Biochemist: Which surface does the nanobody cover on our target, a bacterial DUF6881 domain-containing protein? Both chains are numbered sequentially.

Target: MRYIRVQWNHKFPDEPVEIFSELDDAGWEIRKIEVFPDGSLGSASRMETNGPTVLGDEPVPPLDEIAADQQFKPARISREEFEEIWSRRFTPITTN

Starting nanobody: QVQLVESGGGLVQAGGSLRLSCAASGFTSKNYIMAWFRRAPGKEREFVAAIRWRRSSTFYTDSVKGRFTISRDHAKNTVSLQMNSLRPEDTAVYYCAAARNFIFLSFESGYRYWGQGTRVTVSA

Structural biologist: It covers a patch of strands, loops and some helix, where hydrophobic and acidic residues mix. All structures and binding outcomes here are computed, with no experiment behind them.

Biochemist: In the first trial, what do R55W, S57L and N101L do to the strength of the complex?

Structural biologist: They are predicted to weaken it. Polar side chains in CDR2 and CDR3 turn hydrophobic, but neither this variant nor the start docks reliably, so contacts cannot say why.

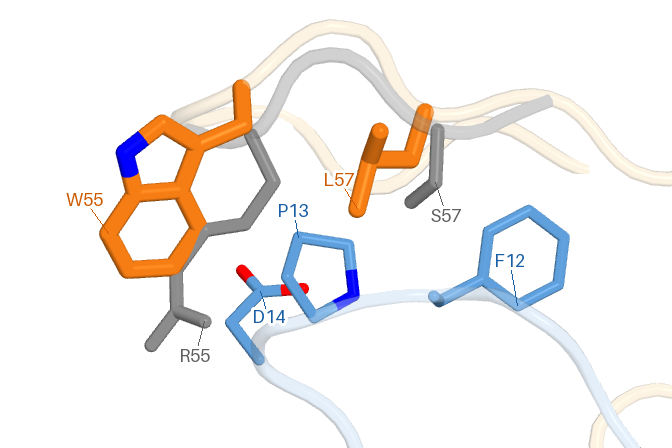
R55W and S57L near target F12, P13 and D14, with the old binder overlaid on the new pose (old side chains gray, new orange, target blue). Here and below, any dashes link polar atoms that lie close in one sampled model; only those that persist from model to model count as bonds in the text.

Biochemist: I need something at least as good as the start. Does S57T with N101P and L105Y clear that bar?

Structural biologist: No, it falls short in the prediction. CDR2 gains a methyl group and CDR3 a proline and an aromatic ring, with the pose still uncertain.

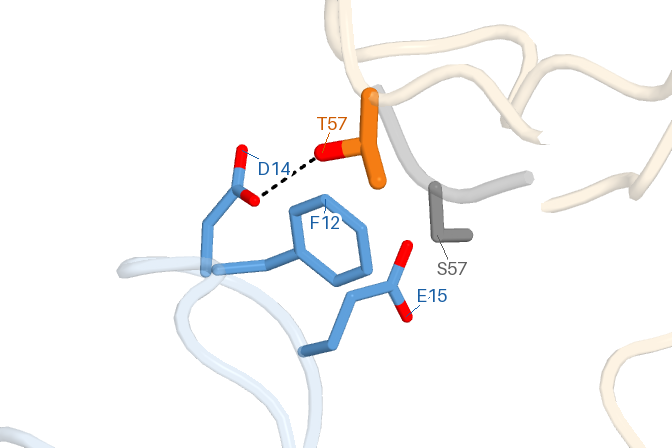
S57T near target F12, D14 and E15.

Biochemist: Do S56R and F107V impair binding?

Structural biologist: No, predicted binding is about the same. Adding charge to CDR2 and shrinking a CDR3 side chain settles no pose, so the start stays.

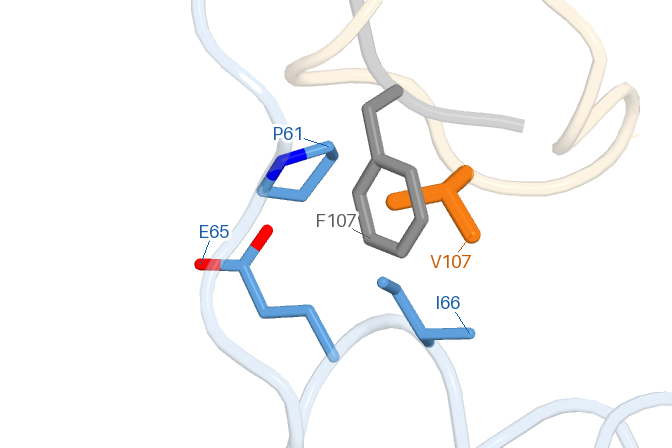
F107V near target P61, E65 and I66.

Biochemist: Predict the consequence of R55K and S109Y for target engagement.

Structural biologist: Probably no change. CDR2 keeps its positive charge and CDR3 gains a ring, without any dependable contacts to interpret.

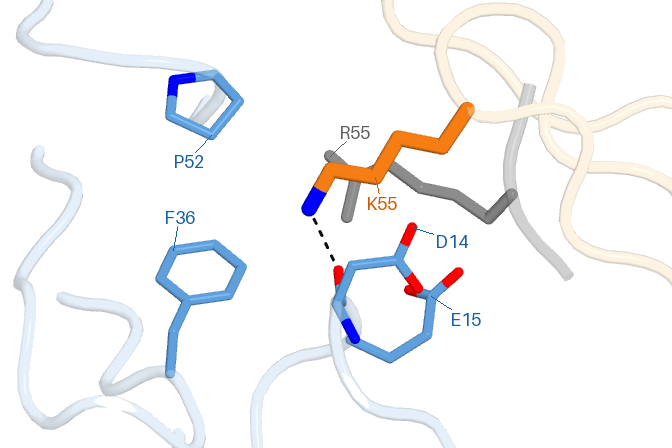
R55K near target D14, E15, F36 and P52.

Biochemist: Are R55A, S56L and G110R deleterious?

Structural biologist: Yes, as modelled. CDR2 becomes less polar and a flexible CDR3 glycine becomes bulky and charged, but the placement is too uncertain to assign blame.

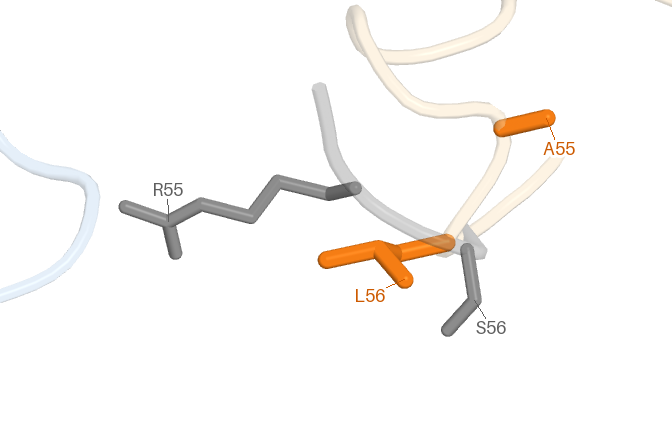
R55A and S56L, with the old binder overlaid on the new pose and no target residue close enough to draw.

Biochemist: Is the variant with R55N, I103T and F104P going to bind worse?

Structural biologist: Yes, it is expected to. It removes a CDR2 charge and large hydrophobic groups from CDR3, though no trustworthy pose shows which matters.

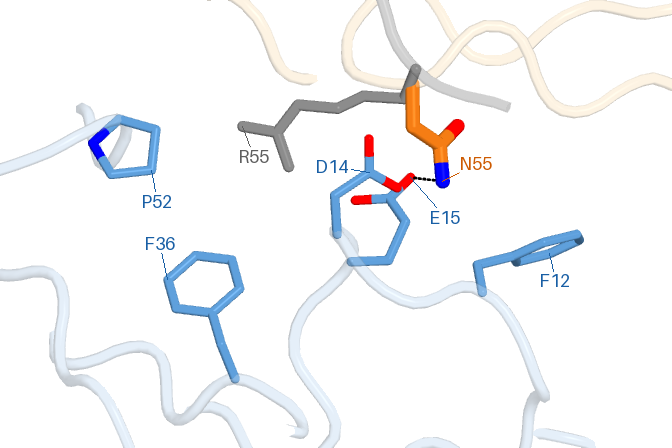
R55N near target F12, D14 and E15.

Biochemist: What do R100A and S109N do to the strength of the complex?

Structural biologist: Nothing notable in the prediction. CDR3 loses a positive charge and gains an amide, and the docking remains unresolved.

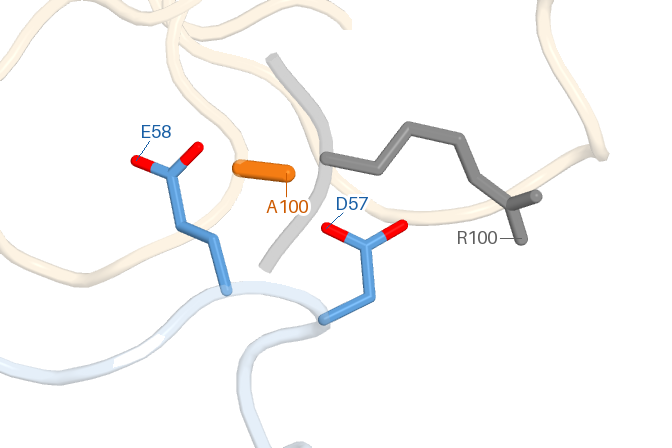
R100A near target D57 and E58.

Biochemist: Is S56L with F59N and R112K at least as good as the start?

Structural biologist: Yes, it is predicted to roughly match it. CDR2 gains a leucine and loses a ring, while CDR3 keeps its charge. No firm pose emerges, and the start remains the best design so far.

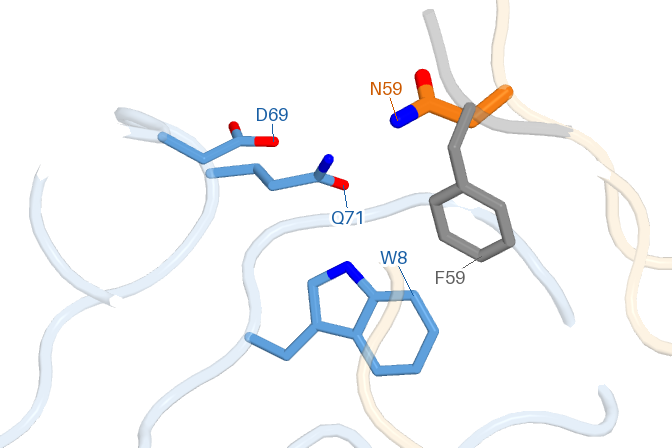
F59N near target W8, D69 and Q71.

Biochemist: Do T58E and L105Y impair binding?

Structural biologist: No, predicted binding improves greatly, and the pose is now well defined. In CDR3, Y105 rests against target W8 and Q71 and hydrogen-bonds to Q71. In CDR2, E58 only grazes target F12.

Tyrosine offers both a ring and a polar group, which plausibly suits that site. Yet L105Y also appears in an earlier losing trial, so it cannot take sole credit. Both edits carry forward.

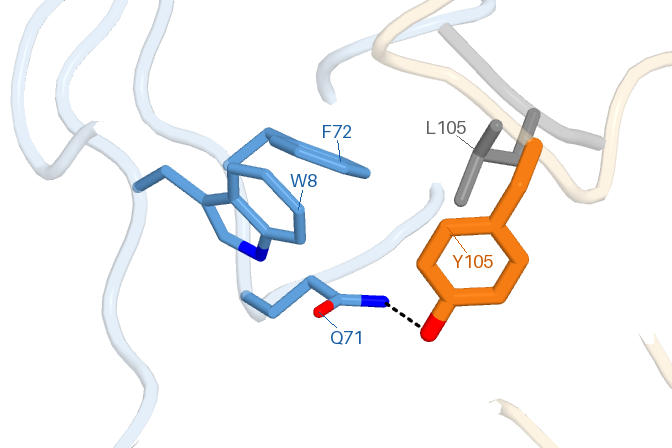
L105Y near target W8, Q71 and F72.

Biochemist: On that design, what do you predict for F102L and G110N?

Structural biologist: Probably much weaker engagement. In CDR3, F102 lies against target P61, whereas L102 has no lasting contact. G110 only skims target D57 and E58, while N110 meets target P61 and hydrogen-bonds to the P59 backbone.

Meanwhile, binder R100 loses its hydrogen bond to the target L55 backbone, and binder R112 its salt bridge to target E58. That suggests the loop shifts at a cost. Neither edit is kept.

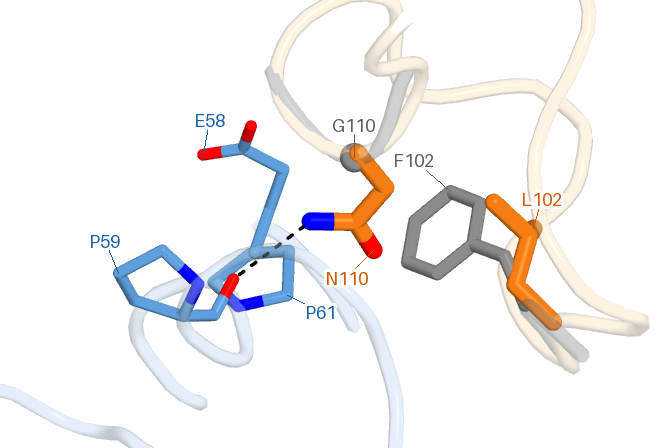
G110N and F102L near target E58, P59 and P61.

Biochemist: Are S56P, F102T and G110S deleterious?

Structural biologist: No, they are predicted to be advantageous. In CDR2, P56 leans on target D14, replacing serine's hydrogen bond. T102 gives up the contact with target P61, and the small S110 just brushes target D57, E58 and P61.

Binder F104 now reaches target V60 and P61, and binder I103 reaches target V6. This hydrophobic packing may outweigh the hydrogen bonds that binder N31 and N101 lose to the target backbone. No edit is isolated, and all three carry forward.

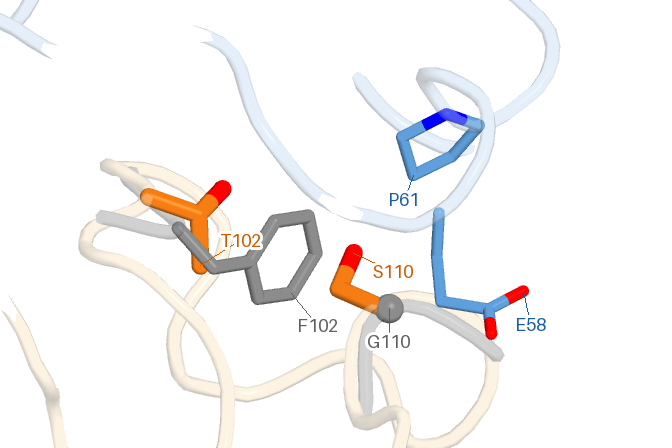
G110S and F102T near target E58 and P61.

Biochemist: Will adding R52Y, R100F and I103V make it bind worse?

Structural biologist: Yes, far worse by prediction. In CDR2, Y52 touches target E15 but cannot replace arginine's salt bridge. F100 stays on target D57 but loses the V54 contact and the hydrogen bond to the L55 backbone. The shorter V103 keeps target W8 and I19 and adds P16, but loses V6 and F72. Both charge pairing and hydrophobic fit seem to suffer, so the edits are dropped.

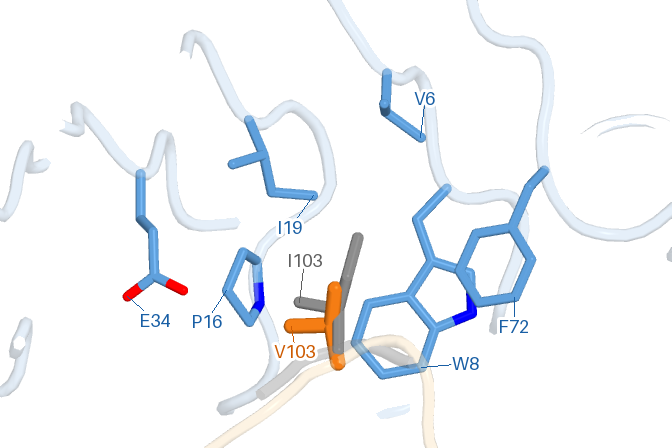
I103V near target V6, W8, P16, I19 and F72.

Biochemist: What do F59V and S110R do to the strength of the complex?

Structural biologist: They weaken it greatly in the model. In CDR2, F59 spans target W8, F12 and E15, but valine reaches only F12. Binder P56 and S57 also let go of target D14.

R110 gains a salt bridge to target E29, a hydrogen bond to the E58 backbone and packing with V60 and P61, but sits near the positive target K32. Repulsion or the loosened CDR2 may outweigh those gains. Neither edit stays.

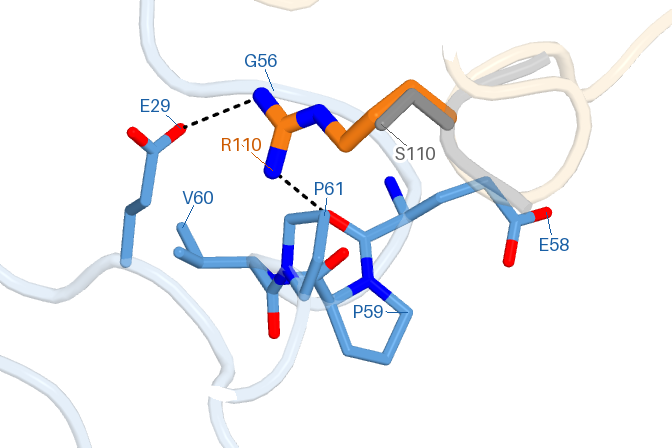
S110R near target E29, E58, V60 and P61.

Biochemist: Does A99R with S110N at least match the best design so far?

Structural biologist: No, it is predicted to fall far short. In CDR3, A99 hardly meets target D57, while R99 forms a salt bridge with it. N110 again engages the target P59 backbone and P61. However, binder P56 and S57 lose target D14, and S57 also loses target F12. Extra bulk in CDR3 may unseat CDR2, and the variant is set aside.

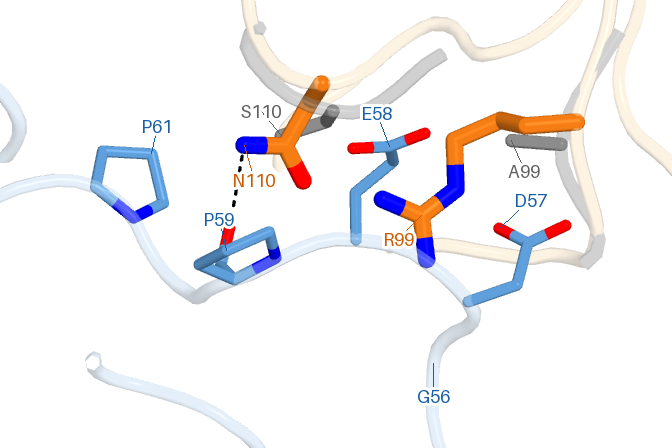
S110N and A99R near target D57, P59 and P61.

Biochemist: Do A99H, R100M and R112Y impair binding?

Structural biologist: Yes, computed binding is severely impaired. H99 now touches target E58, but M100 keeps only packing against target D57, without arginine's hydrogen bonds. Y112 stays beside target E58 and loses the salt bridge. Removing positive charge probably suits this acidic loop poorly, despite new contacts from binder N101. None is kept.

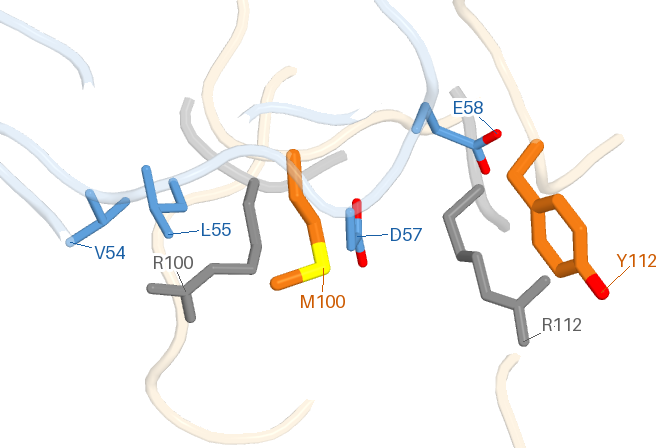
R100M and R112Y near target V54, L55, D57 and E58.

Biochemist: Are S57E, F59W and F107M deleterious?

Structural biologist: Yes, by prediction. S57 hydrogen-bonds to target D14 and E15, whereas E57 puts a negative charge beside them, which likely repels. W59 keeps phenylalanine's partners. In CDR3, M107 holds target P61 but trades E65 and I66 for F72, so it may share the blame. These edits are dropped too.

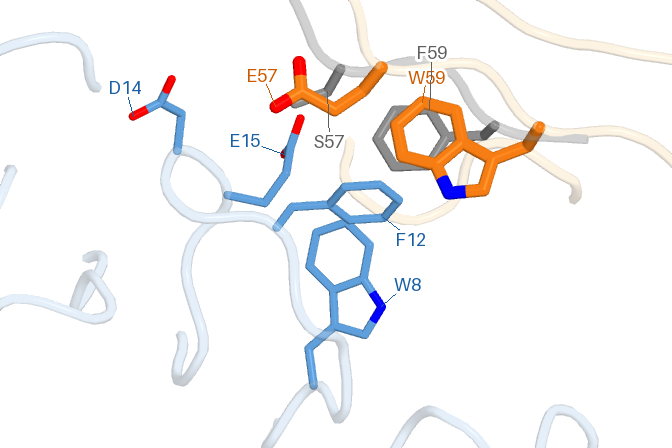
S57E and F59W near target W8, F12, D14 and E15.

Biochemist: And are A99V, F107L and Y113H going to hurt binding?

Structural biologist: Yes, the expected loss is large. V99 presses on target E58, where alanine only grazes D57. L107 retains target P61, E65 and I66, and H113, in CDR3, loses a faint contact with target D57. These local changes explain little, although binder P56, S57 and R100 also lose packing, hinting at a wider shift.

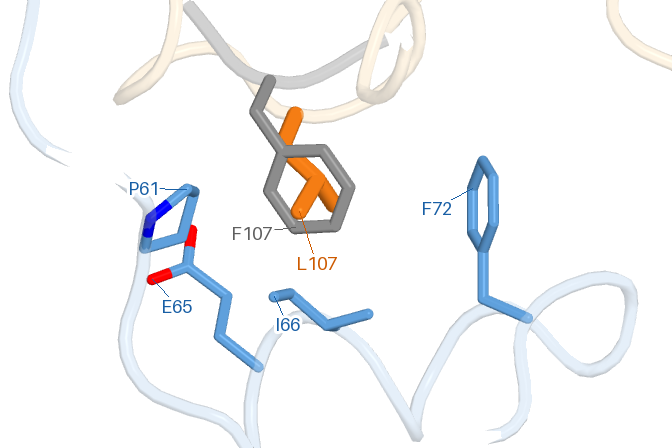
F107L near target P61, E65, I66 and F72.

Biochemist: Which design is best overall?

Structural biologist: The one carrying S56P, T58E, F102T, L105Y and G110S. It has a confidently modelled interface and far better predicted binding than the start.

Its sequence: QVQLVESGGGLVQAGGSLRLSCAASGFTSKNYIMAWFRRAPGKEREFVAAIRWRRPSEFYTDSVKGRFTISRDHAKNTVSLQMNSLRPEDTAVYYCAAARNTIFYSFESSYRYWGQGTRVTVSA

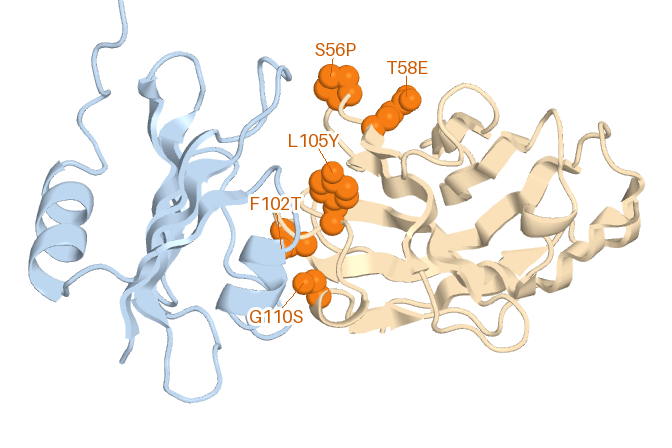
The final complex, with the target pale blue, the binder pale orange and side chains that differ from the start as orange spheres.

Biochemist: So what does this target want from a binder?

Structural biologist: The predictions favor large hydrophobic side chains in CDR3. Binder I103, F104 and F107 together cover target V6, W8, I19, V60, P61, I66 and F72, while binder Y105 adds a ring against target W8 and a hydrogen bond to Q71.

Around that core, they favor positive charges and hydrogen-bond donors facing the acidic loops. Binder R52 and R55 pair with target E15, and binder S57 bonds to target D14 and E15, with the aromatic F59 of CDR2 alongside. Binder R100 holds target L55 and D57, and binder R112 pairs with target E58.

They disfavor an acid at binder position 57, replacing those arginines with uncharged residues, shrinking F59 or I103, and going larger than alanine at 99 or serine at 110. These are inferences from grouped edits, but new contacts at 99 and 110 repeatedly come with losses elsewhere, so judge each edit across the whole interface.